The target is a DUF2489 domain-containing protein from an unclassified Brevundimonas, and the sequence shown may be one domain of it.

Target: MTIDWSIITDWVQAIGSVAAVWAAFAIFSRQNREHNAREQNAAEAKITAARAVLKRSHEAIRRAHSKMTRSAKTTFALGNVSATEEDLDECIDLLCSVPLFELPSTDLVTRVMDARYWLNTARRRTEKVREALEAGASMDKDLYKDPLNHLTQAADF

Starting minibinder: MTEEQERLKTQGRWLAEYAEEKAGFTEEDYEEAMERFRKQGYLSLKSFIEILKEIAAEKAAKAQ

The site is largely helical. At one end, target V98 and P99 lie in a loop beside the nonpolar L100 and F101. The surface continues through T106, V109, T110 and M113 to D114, R116, Y117, W118 and N120, a mix of charged, aromatic and polar residues. The 64-residue binder meets it mainly with helices 1 and 3.

All structures and binding outcomes here come from computational prediction, not from measurement. Each variant is built on and compared with the reference, the best design up to that point.

## Variant 1: L52→R

Binder L52, in helix 3, rests against target F101 and is replaced by arginine. The variant ranks far lower and has no reliable placement on the target. A long, charged side chain probably disrupts nonpolar packing here, possibly within the binder itself.

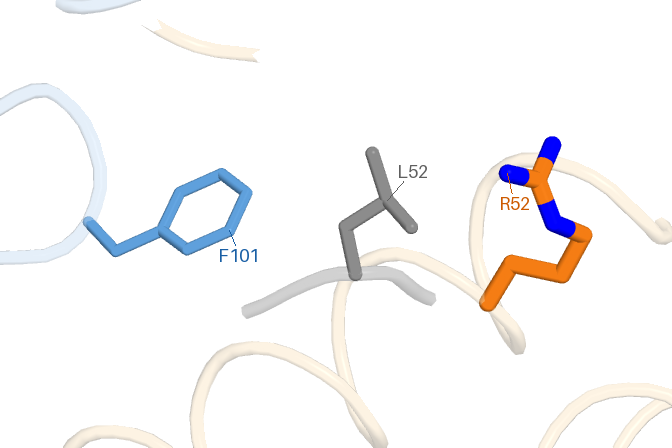
L52→R near target F101, overlaid on the reference pose, with the old side chain gray, the new one orange and target residues blue. These views use one predicted model apiece and draw its polar contacts as dashes; the text counts only contacts that most of the models share.

## Variant 2: I49→L

Binder I49, also in helix 3, touches target T106 and V109. With leucine in its place, predicted affinity is lower and the binding mode becomes uncertain. The two residues match in size and are both nonpolar, so the position appears sensitive to where the side chain branches.

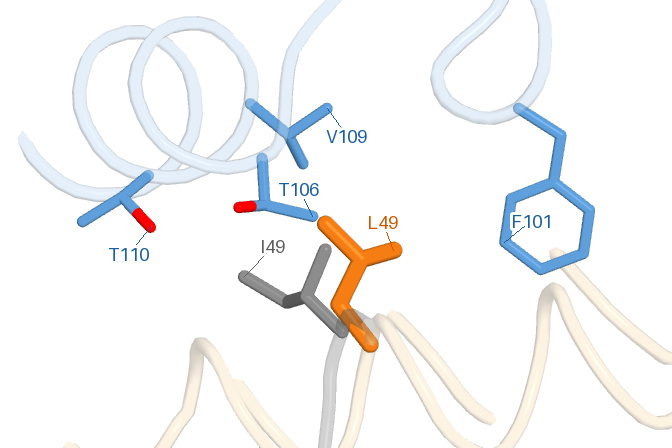
I49→L with target F101, T106, V109 and T110.

## Variant 3: I49→Q

Glutamine replaces the same isoleucine against target T106 and V109. This edit is predicted to be severely damaging, and no dependable complex emerges. The cost exceeds that of leucine, plausibly because glutamine both changes the shape and brings a polar amide to a nonpolar contact.

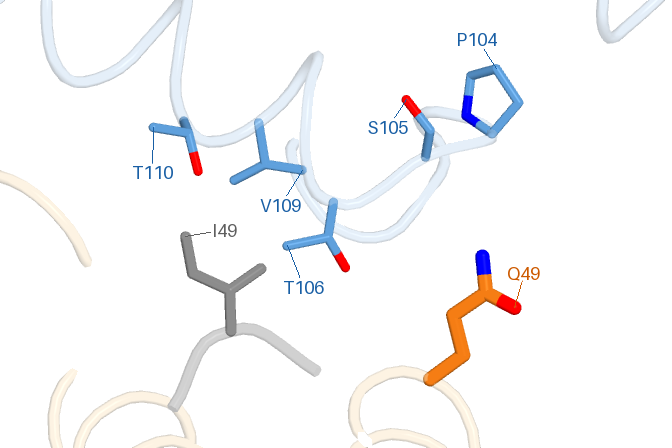
I49→Q overlaid on the reference pose, near target T106, V109 and T110.

## Variant 4: I49→L and L52→R

These edits alter the binder's contacts with target T106 and V109 (I49) and F101 (L52). The pair underperforms badly in silico, leaving the pose unresolved. Each edit is unfavorable alone, and neither appears to compensate for the other.

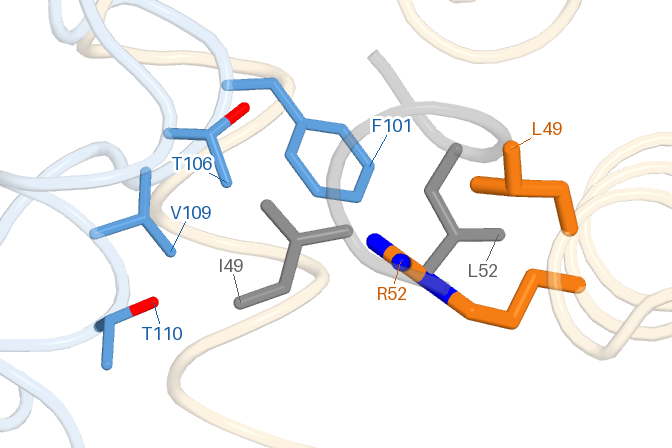
I49→L and L52→R overlaid on the reference pose, with target F101, T106, V109 and T110.

## Variant 5: T10→I and I49→L

Binder T10, in helix 1, lies against target Y117, while I49 meets T106 and V109. The variant is expected to be a much weaker binder, with no trustworthy pose. It falls further than I49→L alone, suggesting that the larger, nonpolar isoleucine at position 10 adds a cost in this combination.

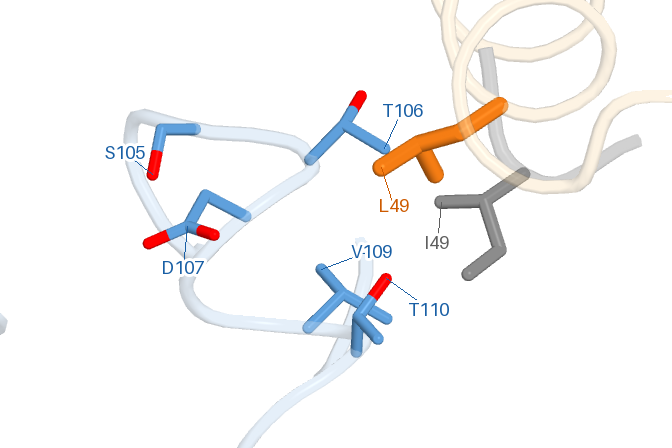
I49→L overlaid on the reference pose, near target T106, V109 and T110.

## Variant 6: K53→A

Binder K53, in helix 3, lies along target F101 and hydrogen bonds to the backbone of L103. Shortening it to alanine lowers predicted affinity sharply, and the binder's position is no longer well defined. The likely reason is that a methyl group offers neither lysine's reach nor its amino group.

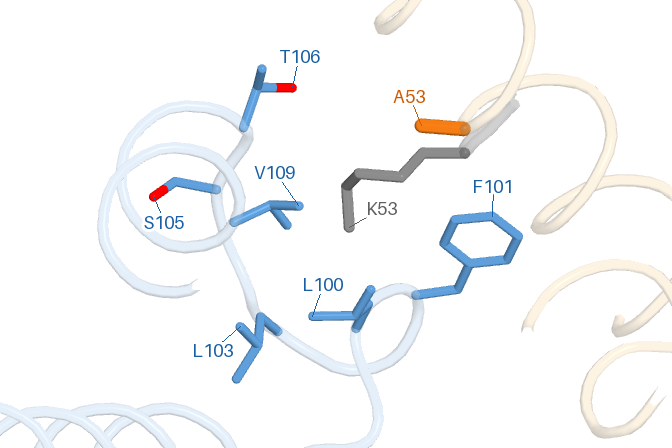
K53→A overlaid on the reference pose, with target F101, L103 and T106.

## Variant 7: L15→W

Tryptophan replaces binder L15, a helix 1 residue touching target M113. The variant ranks far below the reference and yields no credible docking arrangement. The bulky indole may simply not fit the space that leucine occupies.

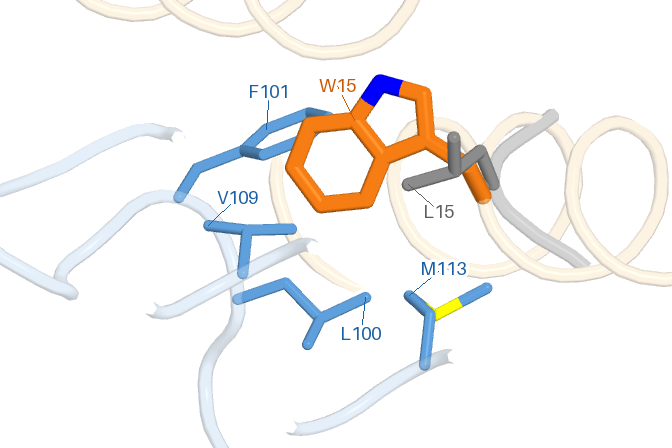
L15→W overlaid on the reference pose, near target L100, F101, V109 and M113.

## Variant 8: T10→I and L52→R

Binder T10 contacts target Y117, and L52 contacts F101 at the other end of the site. Together the edits are predicted to be highly damaging, and the complex is uncertain. L52→R alone is enough for a large loss, so little can be inferred about T10→I.

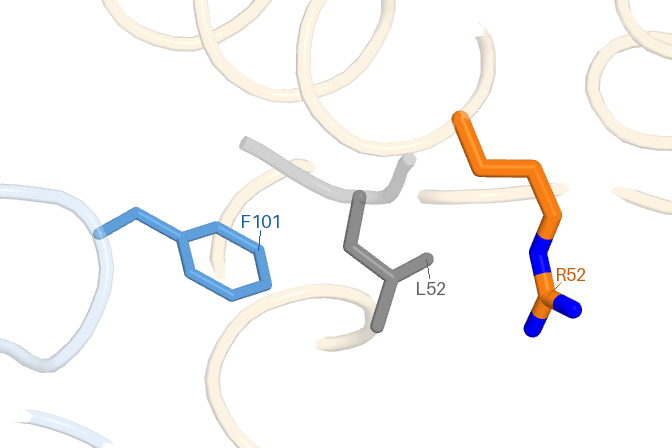
L52→R overlaid on the reference pose, beside target F101.

## Variant 9: Y30→V

Binder Y30 sits in helix 2 and has no persistent contact with the target. The valine variant outperforms the reference in silico and replaces it, so V30 is carried forward.

V30 also stays off the target, but contacts change elsewhere. Binder Q11 gains target Y117, W14 gains N120, and L45 gains M113. Binder L15 loses M113, A19 loses F101, and K53 loses its hydrogen bond to L103. The effect is presumably indirect, with the smaller side chain perhaps letting the binder's helices settle differently.

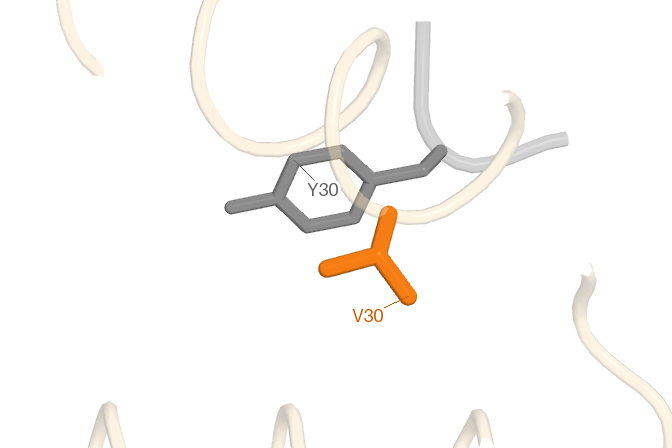
Y30→V, with no target residue close enough to be drawn.

## Variant 10: R7→N and Q11→R

Both edits are in helix 1. Binder R7 forms a salt bridge with target D114 and lies against Y117 and W118. Q11 hydrogen bonds to D114 and the M113 backbone, and touches M113 and Y117. Predicted affinity is much lower, with no settled pose. Asparagine cannot form the salt bridge, and an arginine at position 11 evidently does not make up for it, though the two effects cannot be separated.

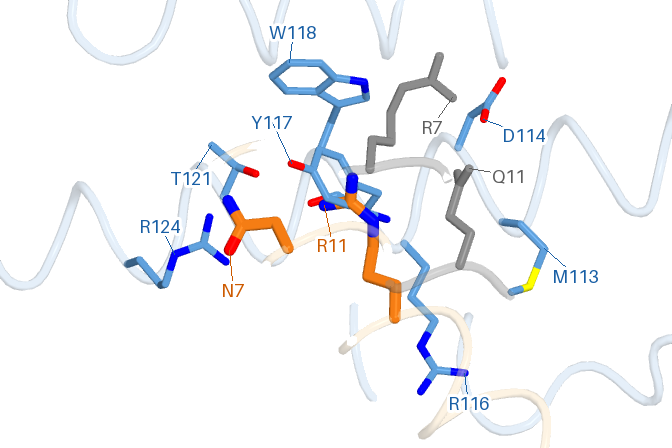
R7→N and Q11→R overlaid on the reference pose, with target M113, D114, Y117 and W118.

## Variant 11: Y18→Q and I49→V

Binder Y18, in helix 1, covers target P99, L100 and F101 and hydrogen bonds to the L100 backbone. I49 touches T106 and V109. This combination ranks far lower, and its placement is unreliable. Glutamine gives up an aromatic face and valine shortens a nonpolar contact, so either or both may be responsible.

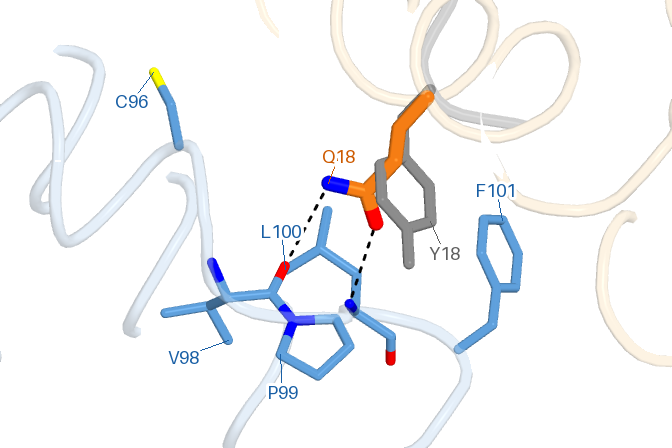
Y18→Q with target V98, P99, L100 and F101.

## Variant 12: R7→Y and I49→N

Binder R7 engages target D114, Y117 and W118, and I49 engages T106 and V109. A much weaker binder is expected, and no clear binding mode is found. Tyrosine removes the charge paired with D114, while asparagine is polar, like the glutamine in variant 3. Both are plausible causes.

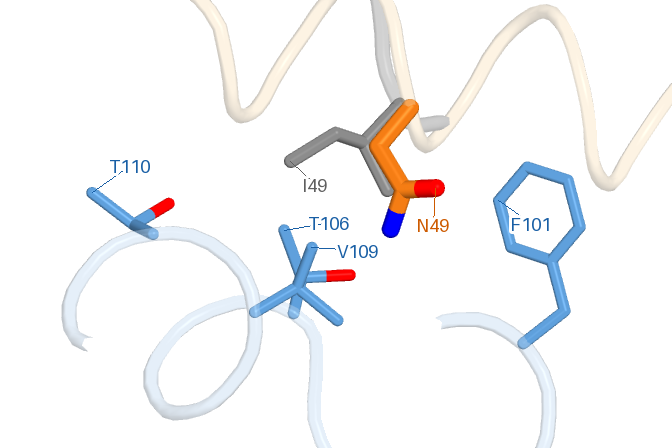
I49→N overlaid on the reference pose, near target F101, T106, V109 and T110.

## Variant 13: K9→Y and K46→E

Binder K9, in helix 1, makes no lasting target contact, whereas K46, in helix 3, rests on target T106. The pair is predicted to be strongly advantageous. This variant becomes the reference, carrying Y9 and E46 forward with V30.

Y9 remains off the target, and E46 only grazes T106 and T110. The binder shifts, so that A19 regains target F101 and L45 gains T110. Binder F25 and L52 leave F101, and E50 loses a hydrogen bond to T106. The edited residues' own contacts do not explain the gain, which may come from the new seating and cannot be assigned to either edit alone.

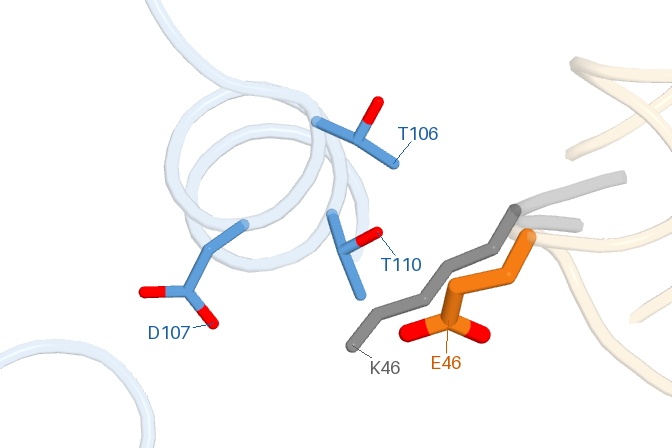
K46→E with target T106, D107 and T110.

## Variant 14: L52→R

In the new reference, binder L52 no longer touches the target consistently. Arginine nevertheless ranks far lower again, without a dependable pose. Loss of the F101 contact therefore cannot be the whole explanation, and leucine more likely supports the binder's own packing.

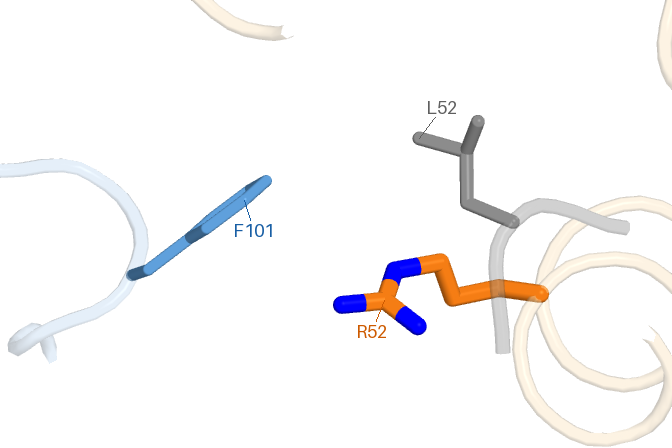
L52→R near target F101, overlaid on the reference pose.

## Variant 15: I49→L and L52→R

Binder I49 now touches only target V109, and L52 lies off the interface. The double edit underperforms by a wide margin in silico, and its docking is uncertain. As in variant 4, the arginine alone could account for this.

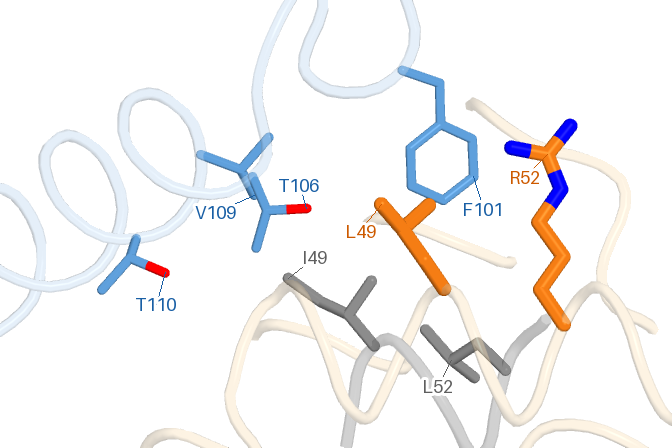
I49→L and L52→R overlaid on the reference pose, with target F101, T106, V109 and T110.

## Variant 16: E46→T and K53→A

Binder E46 brushes target T106 and T110, and K53 now makes only marginal contact with T106. Predicted affinity drops steeply. The pose moves, with T46 still skimming both threonines and A53 out of regular contact. Such light contacts do not readily explain so large a loss.

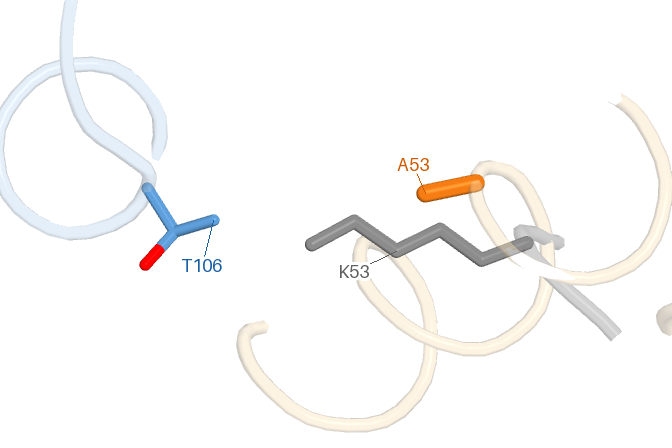
K53→A beside target T106.

## Variant 17: E46→T

Here threonine alone replaces binder E46, at the fringe of target T106 and T110. The variant ranks lower, though by less than variant 16, which suggests that K53 still matters.

T46 settles against T106 and the binder shifts. Binder L15 regains target M113, F25 regains F101, and Y18 hydrogen bonds to the F101 backbone. However, R7 loses its salt bridge with D114, and L45 leaves M113. These losses may outweigh the gains, with glutamate favoring a better overall seating.

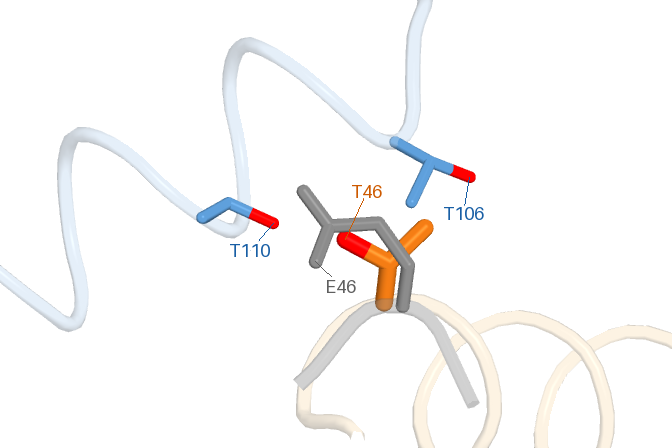
E46→T with target T106 and T110.

## Variant 18: A19→L

Binder A19, in helix 1, sits against target F101. Leucine here is predicted to be very damaging, and the binder has no well-defined pose. The larger side chain probably crowds the phenyl ring or neighboring binder residues.

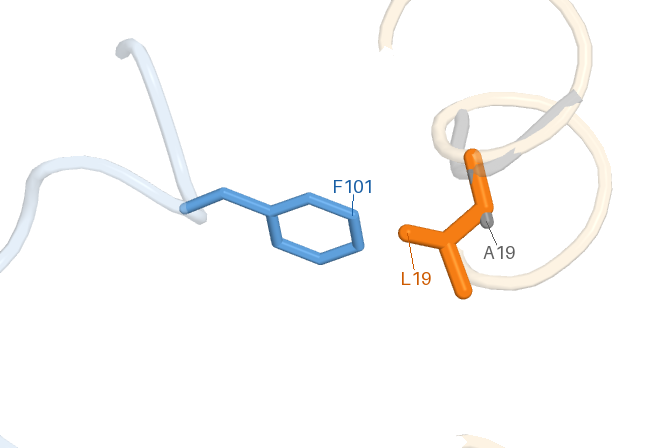
A19→L overlaid on the reference pose, beside target F101.

## Final design and preferences of the site

The best design is variant 13, which carries K9→Y, Y30→V and K46→E. It ranks far higher than the starting design, and its interface is predicted with confidence.

Final sequence: MTEEQERLYTQGRWLAEYAEEKAGFTEEDVEEAMERFRKQGYLSLESFIEILKEIAAEKAAKAQ

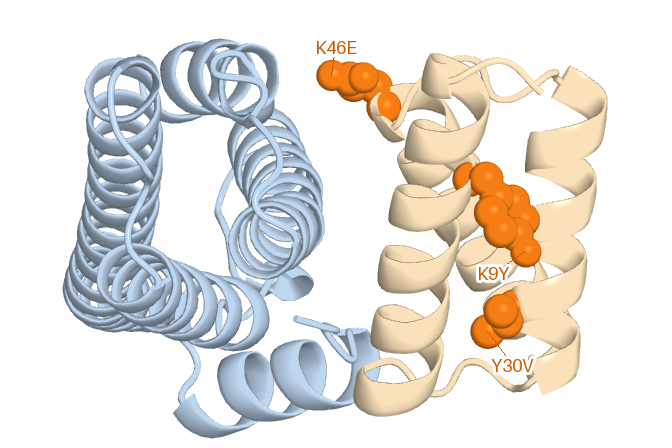
The final complex, with the target pale blue, the binder pale orange and side chains that differ from the start as orange spheres.

The predictions favor an interface carried mainly by binder helix 1. At one end, the positive R7 pairs with target D114, Q11 hydrogen bonds to D114 and the M113 backbone, and the small T10 lies against Y117. The large aromatic W14 spans target M113, R116, Y117 and N120. At the other end, the aromatic Y18 covers P99, L100 and F101, while the small A19 and A23 fit close to F101. Helix 3 adds nonpolar contacts, with L45 on target T110 and M113 and I49 on V109. Of these positions, only 19 and 49 are tested singly, so the other preferences rest on modelled contacts or combined edits.

The predictions disfavor bulkier side chains at binder positions 15 and 19, a polar residue or even leucine at 49, arginine at 52 and alanine at 53. Variants that replace R7, Q11 or Y18 also rank far lower, and glutamate is preferred to threonine at 46. The predicted gains come from edits with little or no direct target contact, which appear to adjust how the binder sits while keeping its main contact residues.